# Reshaping a minibinder against ribonuclease VapC

The binder in this tutorial covers two neighbouring regions of the bacterial ribonuclease VapC. One is a helix that runs from an arginine-rich end to a more hydrophobic one, and the other is a stretch of loops and short helices with exposed backbone. The binder is a 70-residue, three-helix miniprotein whose third helix supplies most of the contacts.

Target sequence: MGRSLILDTNVLIGYERGDLERALFDDDALAIAAVTVAEFRVGIELADSARRSALRSRALAEILTFVQVLDYTEATAVHHATLLAHAISSGRKRSSLDLIIAAHAAQTGRTVVSRDAKARFGDLPGVLAVEVG

Starting binder sequence: GSEAEREAVRRAFERFLAELEERFRSAGPTPRSVDIYERIRSLRDLAVENVDDAPYFIGAAEIFLRWLRR

Every structure and binding effect described here is computed, not measured. Each trial mutates the parent sequence, meaning the best design so far, and is compared with it.

## Trial 1: F64D

Binder F64, in helix 3, rests against target E62 and F66. With F64D on the binder, predicted binding is sharply down from the parent sequence.

The variant cannot be placed reliably on the target. Aspartate probably suffers from bringing a negative charge next to a glutamate and an aromatic ring. The parent sequence stays.

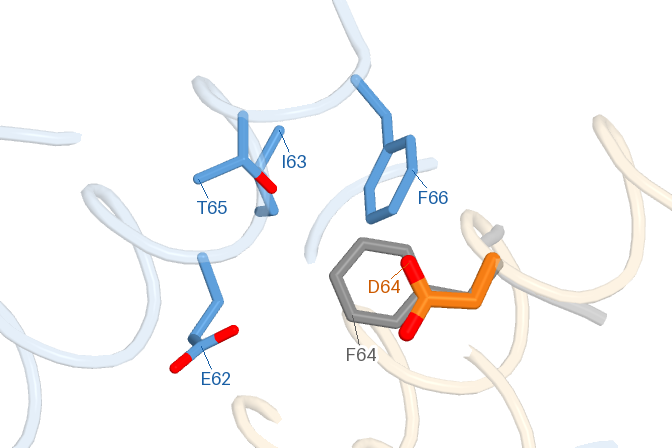
F64D laid onto the parent's pose, with the old side chain gray, the new one orange and target E62, I63, T65 and F66 blue. Each close-up shows one of several predicted models, with close polar atoms joined by dashes; only those that persist from model to model count as bonds in the text.

## Trial 2: F64A

F64A trims the same ring, beside target E62 and F66, to a methyl group. If the binder takes on this mutation, its engagement with the target is predicted to be greatly enhanced.

Alanine still touches target F66, and binder R15 and F16 gain contacts with target E21. The phenylalanine may have been too bulky to let the helices settle. F64A is carried forward.

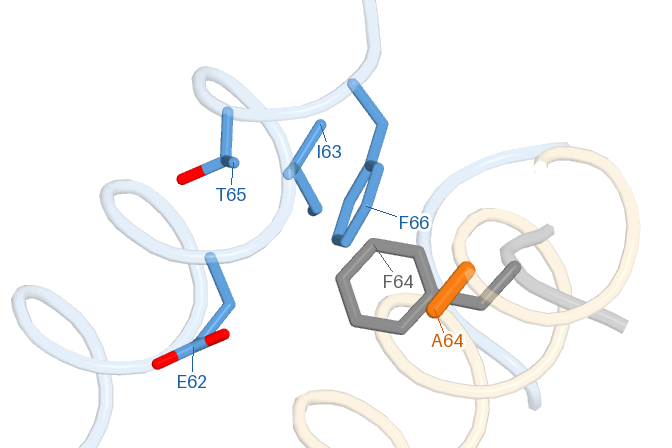
F64A beside target E62, I63, T65 and F66.

## Trial 3: I36L/L65H

Binder I36, in helix 2, touches target F66, while binder L65, in helix 3, touches target E21. Variant I36L/L65H, modelled against the target, shows essentially no change in affinity.

Both new residues keep the same partners. The positions seem to tolerate these substitutions, although opposing effects could be cancelling. Neither mutation is kept.

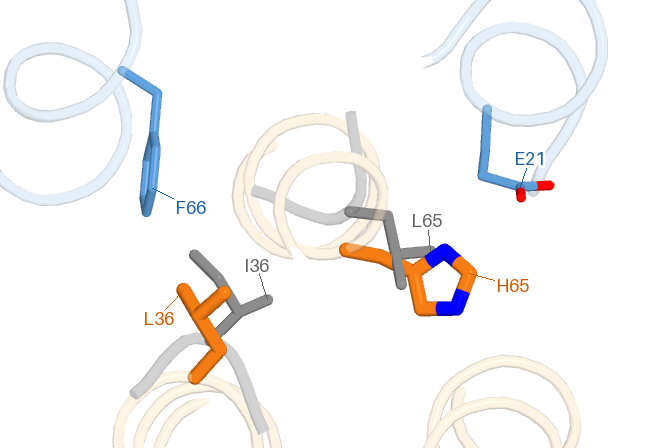
I36L/L65H with target E21 and F66.

## Trial 4: A12V/D53E

Binder A12, in helix 1, meets target R17. Binder D53, early in helix 3, forms salt bridges with target R52 and R56. With A12V/D53E on the binder, computed binding is up from the parent sequence.

Valine stays against target R17. Glutamate retains the salt bridges and now also lies along target R52 and L55, while binder D52 pairs with target R52. The longer acid plausibly fits this basic patch better, but either mutation could be responsible. Both join the parent sequence.

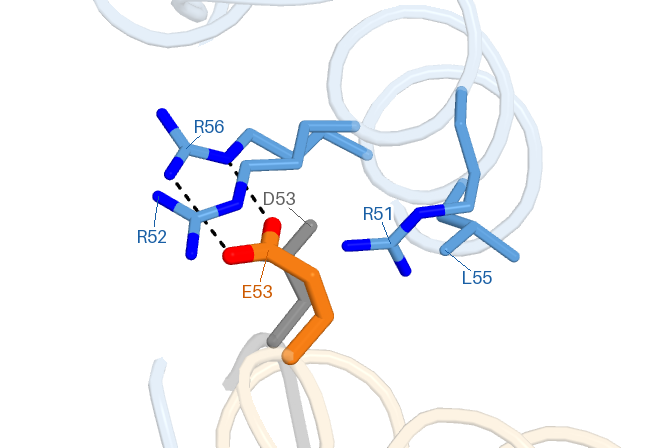
D53E among target R51, R52, L55 and R56.

## Trial 5: L46K/A64E

Binder L46, in helix 2, leans on target R58, and binder A64 on target F66. If the binder takes on L46K/A64E, its engagement is expected to be severely impaired.

No dependable model of the complex emerges. Lysine may repel target R58, and glutamate may repel target E62, but this trial cannot separate the two. Both are discarded.

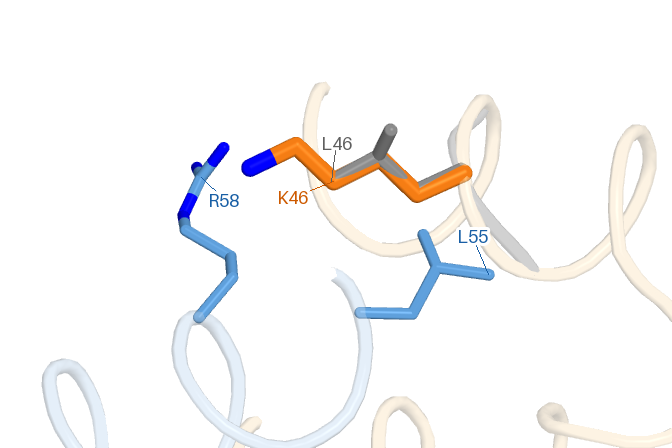
L46K laid onto the parent's pose, near target L55 and R58.

## Trial 6: E62G

The binder's own E62, in helix 3, lies against target G18, L20 and E21 and hydrogen-bonds to the backbone of the last two. Variant E62G shows a predicted loss in affinity.

Glycine only grazes target E21. With no side chain, it cannot reach the target's backbone amides, which likely explains the loss; it may also loosen the helix. The binder keeps E62.

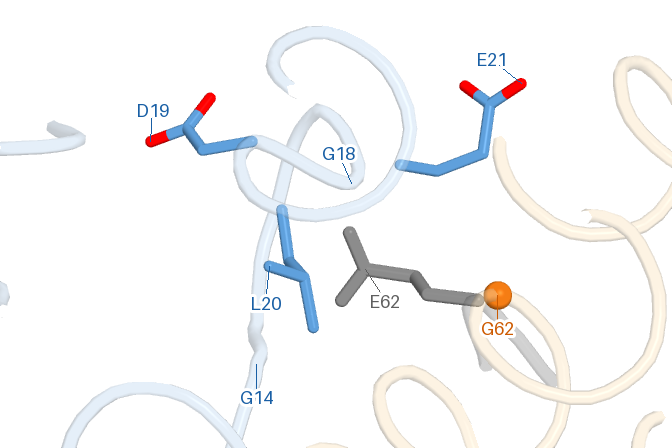
E62G beside target G14, G18, D19, L20 and E21.

## Trial 7: Y56Q

Binder Y56, in helix 3, nestles among target I13, F40 and R56. Y56Q brings modelled binding down from that of the parent sequence.

Glutamine touches target F40 and A59 but no longer I13 or R56. A slim polar side chain probably fills this partly hydrophobic site less well than a flat ring. Tyrosine stays.

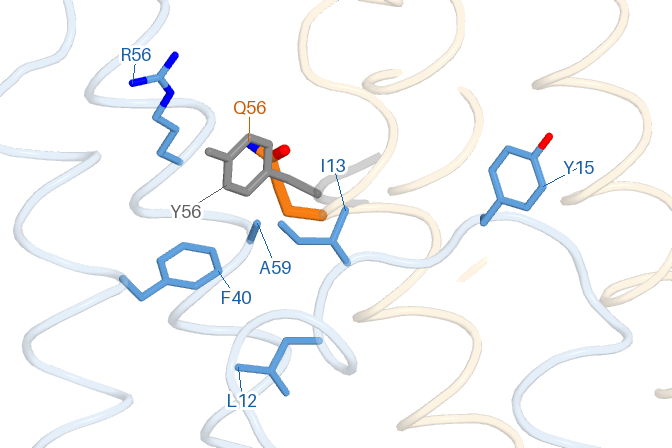
Y56Q with target L12, I13, Y15, F40, R56 and A59.

## Trial 8: N50R/Y56W

Binder N50, in the loop before helix 3, hydrogen-bonds to target R51 and touches target L55. Binder Y56 contacts target I13, F40 and R56. If the binder adopts N50R/Y56W, its engagement is predicted to be much weaker.

The variant's placement is too uncertain to read contacts from. Arginine would add positive charge beside an arginine cluster, and tryptophan may overfill the tyrosine's site. Either could be at fault, and neither is kept.

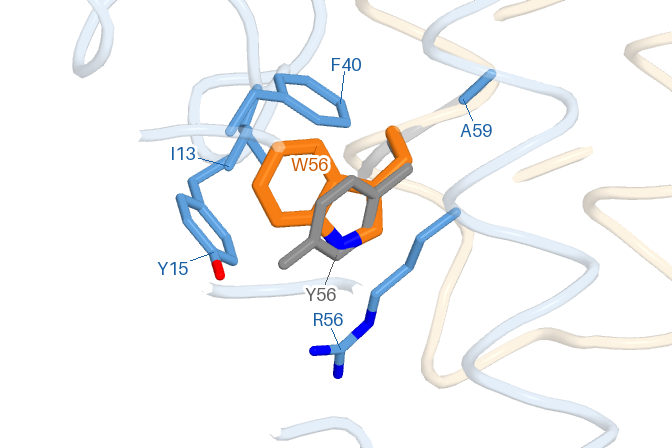
Y56W laid onto the parent's pose, among target I13, Y15, F40, R56 and A59.

## Trial 9: F57L

Binder F57, in helix 3, covers target L55, R58 and A59. Variant F57L, modelled against the target, shows a gain in affinity.

Leucine itself only brushes target L55 and A59, but binder L43, L46 and A60 gain contacts with target R58, L55 and A59, respectively. Removing the ring seems to let its neighbours close in. F57L enters the parent sequence.

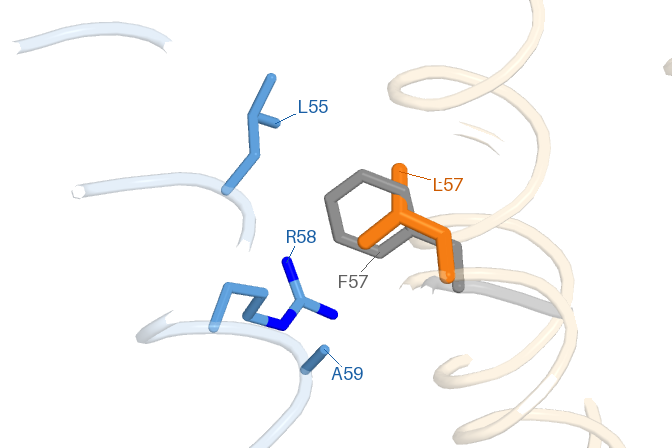
F57L facing target L55, R58 and A59.

## Trial 10: A64E

Binder A64, which touches target F66, now changes to glutamate on its own. With A64E on the binder, predicted binding falls far below that of the parent sequence.

No trustworthy arrangement of the complex results. As with aspartate, an acid near target E62 and F66 is the likely problem. This mutation could account for trial 5, leaving the effect of L46K unknown. Alanine stays.

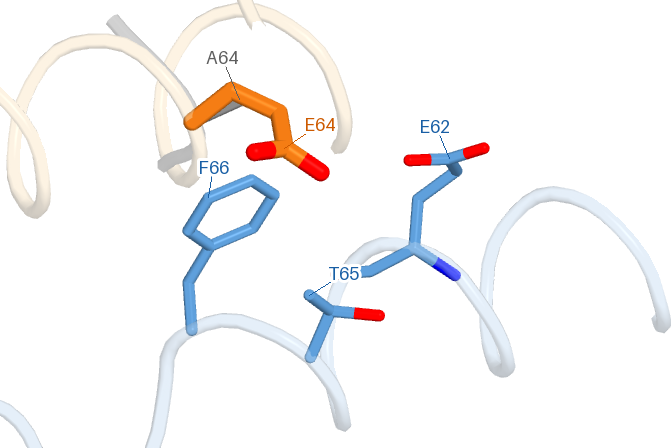
A64E laid onto the parent's pose, beside target E62, T65 and F66.

## Trial 11: P55K

Binder P55, early in helix 3, rests on target Y15 and shares a backbone hydrogen bond with target G14. If the binder takes on P55K, its engagement is expected to be impaired.

The hydrogen bond survives, but lysine touches target I13 in place of Y15, and binder V12 and R15 lose contacts with target R17. Proline's compact, rigid ring may help seat the binder against this loop. The mutation is dropped.

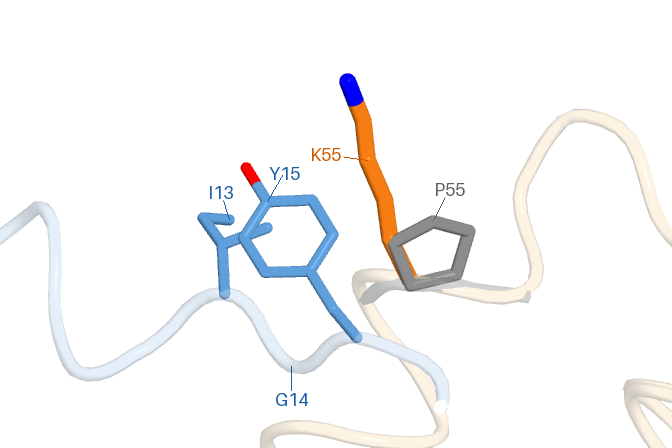
P55K next to target I13, G14 and Y15.

## Trial 12: I58D

Binder I58, in helix 3, sits against target G14 and R17. Variant I58D shows a large loss in computed affinity.

Aspartate still touches target G14 and hydrogen-bonds to the backbone of target E16, but gives up R17. The new bond probably cannot repay the lost nonpolar contact and the cost of a charge near that glutamate. Isoleucine stays.

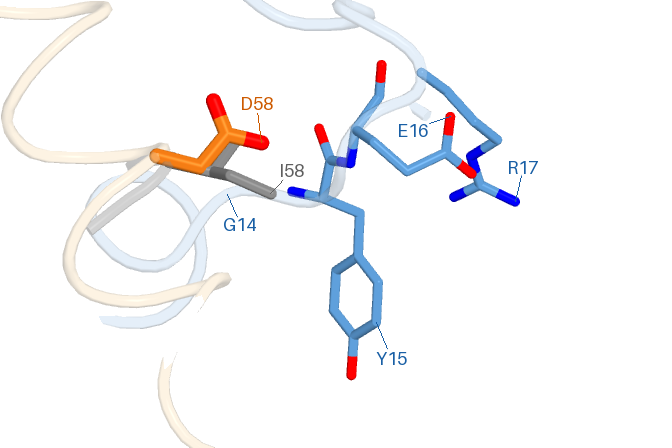
I58D beside target G14, Y15, E16 and R17.

## Trial 13: A64I

A64I replaces the binder's methyl group against target F66 with a branched hydrocarbon. With this mutation, predicted binding is up from the parent sequence.

Isoleucine keeps that contact, while binder F16, R39 and A60 gain packing against target G18, E62 and I63, respectively. It plausibly fills the space better than alanine, without phenylalanine's bulk or an acid's charge. A64I is carried forward.

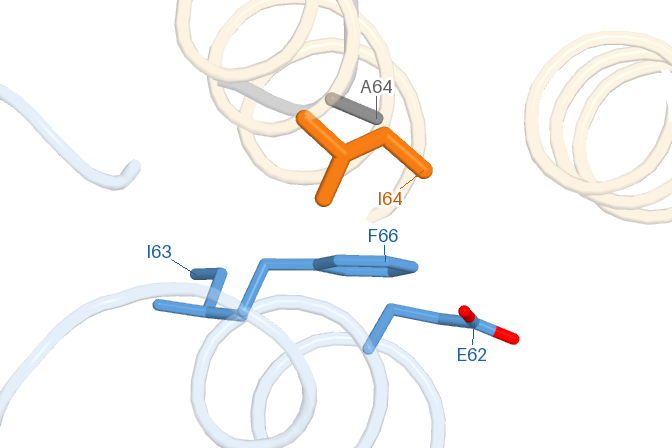
A64I with target E62, I63 and F66.

## Trial 14: I36M/I63Q

Binder I36 touches target F66, and binder I63, in helix 3, meets the target's L12 and I63. If the binder takes on I36M/I63Q, its engagement is predicted to be greatly impaired.

Methionine still reaches target F66, whereas glutamine trades its position's former partners for target V67. A polar amide in a hydrophobic hollow is a plausible cause, though neither mutation is tested alone. The parent sequence is unchanged.

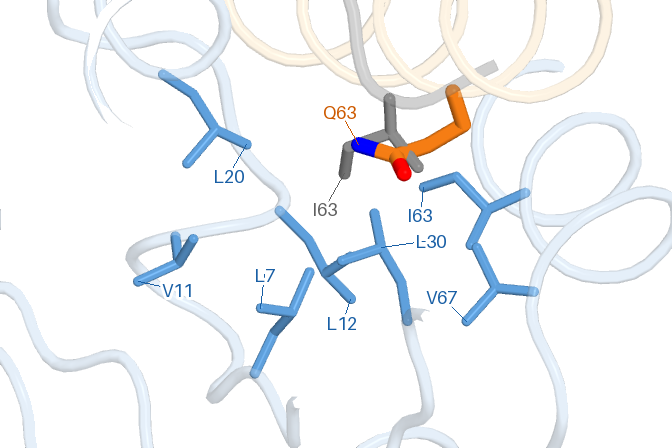
I63Q among target L7, V11, L12, L20, L30, I63 and V67.

## Trial 15: E62M

Binder E62 touches target G18 and hydrogen-bonds to the backbone of target L20 and E21, but also lies near the like-charged target D19. Variant E62M, modelled against the target, shows a loss in affinity.

Methionine lies against target L20 and E21 without those hydrogen bonds. Together with E62G, this suggests that the bonds matter more than filling space or relieving repulsion. Glutamate stays.

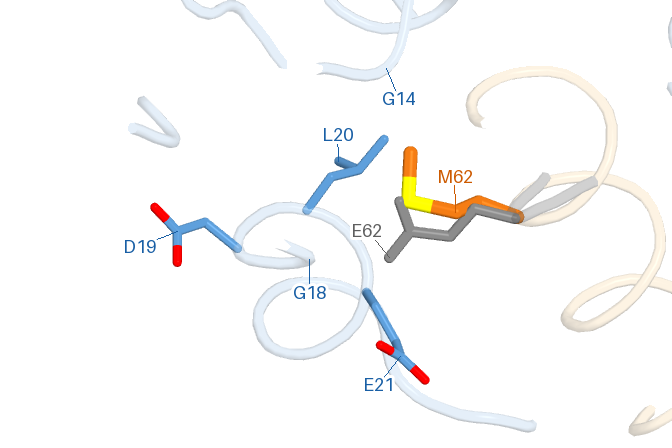
E62M beside target G14, G18, D19, L20 and E21.

## Trial 16: E53R

Binder E53 touches target L55 and forms salt bridges with target R52 and R56. With E53R on the binder, computed binding is steeply down from the parent sequence.

The variant has no reliable modelled position on the target. Reversing the charge most likely turns attraction to the arginines into repulsion. The mutation is discarded.

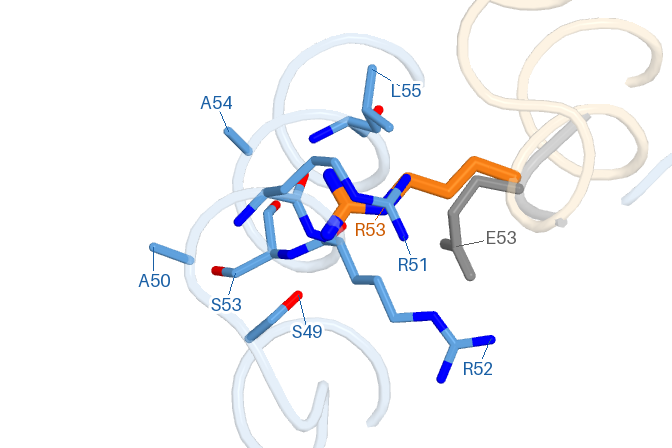
E53R laid onto the parent's pose, alongside target residues S49 to L55.

## What the predictions favor against VapC

The best design is the one from trial 13. It carries A12V/D53E/F57L/F64I relative to the start and is predicted to bind far better, with a confidently modelled interface.

Final binder sequence: GSEAEREAVRRVFERFLAELEERFRSAGPTPRSVDIYERIRSLRDLAVENVDEAPYLIGAAEIILRWLRR

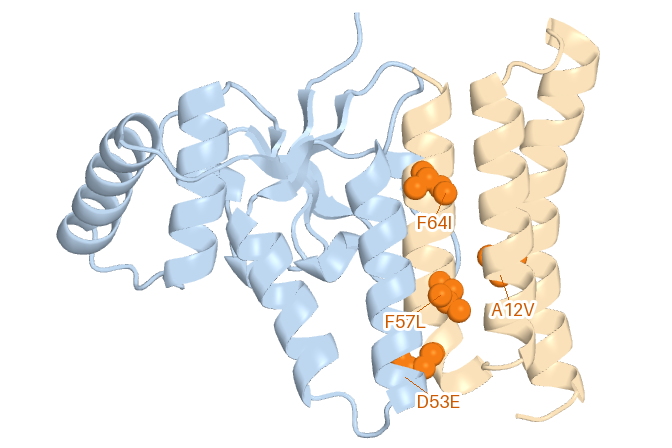
The final complex, with the target pale blue, the binder pale orange and the side chains that differ from the start as orange spheres.

Binder helix 3 carries the interface, supported by helix 1 at target R17 and G18 and by helix 2 along the target's long helix. Facing the target's arginine cluster, the predictions favor an acid at binder position 53. Along the target's loop region they favor binder P55, the ring of Y56, a hydrophobic I58 and an E62 that can hydrogen-bond to backbone.

Against the target's long helix, fit appears to matter more than bulk. Leucine is preferred to phenylalanine at binder position 57, and at position 64 isoleucine leads alanine, which is far ahead of phenylalanine. Keeping binder I63 hydrophobic also looks prudent, though that rests on a paired mutation.

The predictions most clearly disfavor an acid at binder position 58 or 64 and arginine at 53. They also argue against giving up the proline at 55, the ring at 56 or the hydrogen-bonding side chain at 62.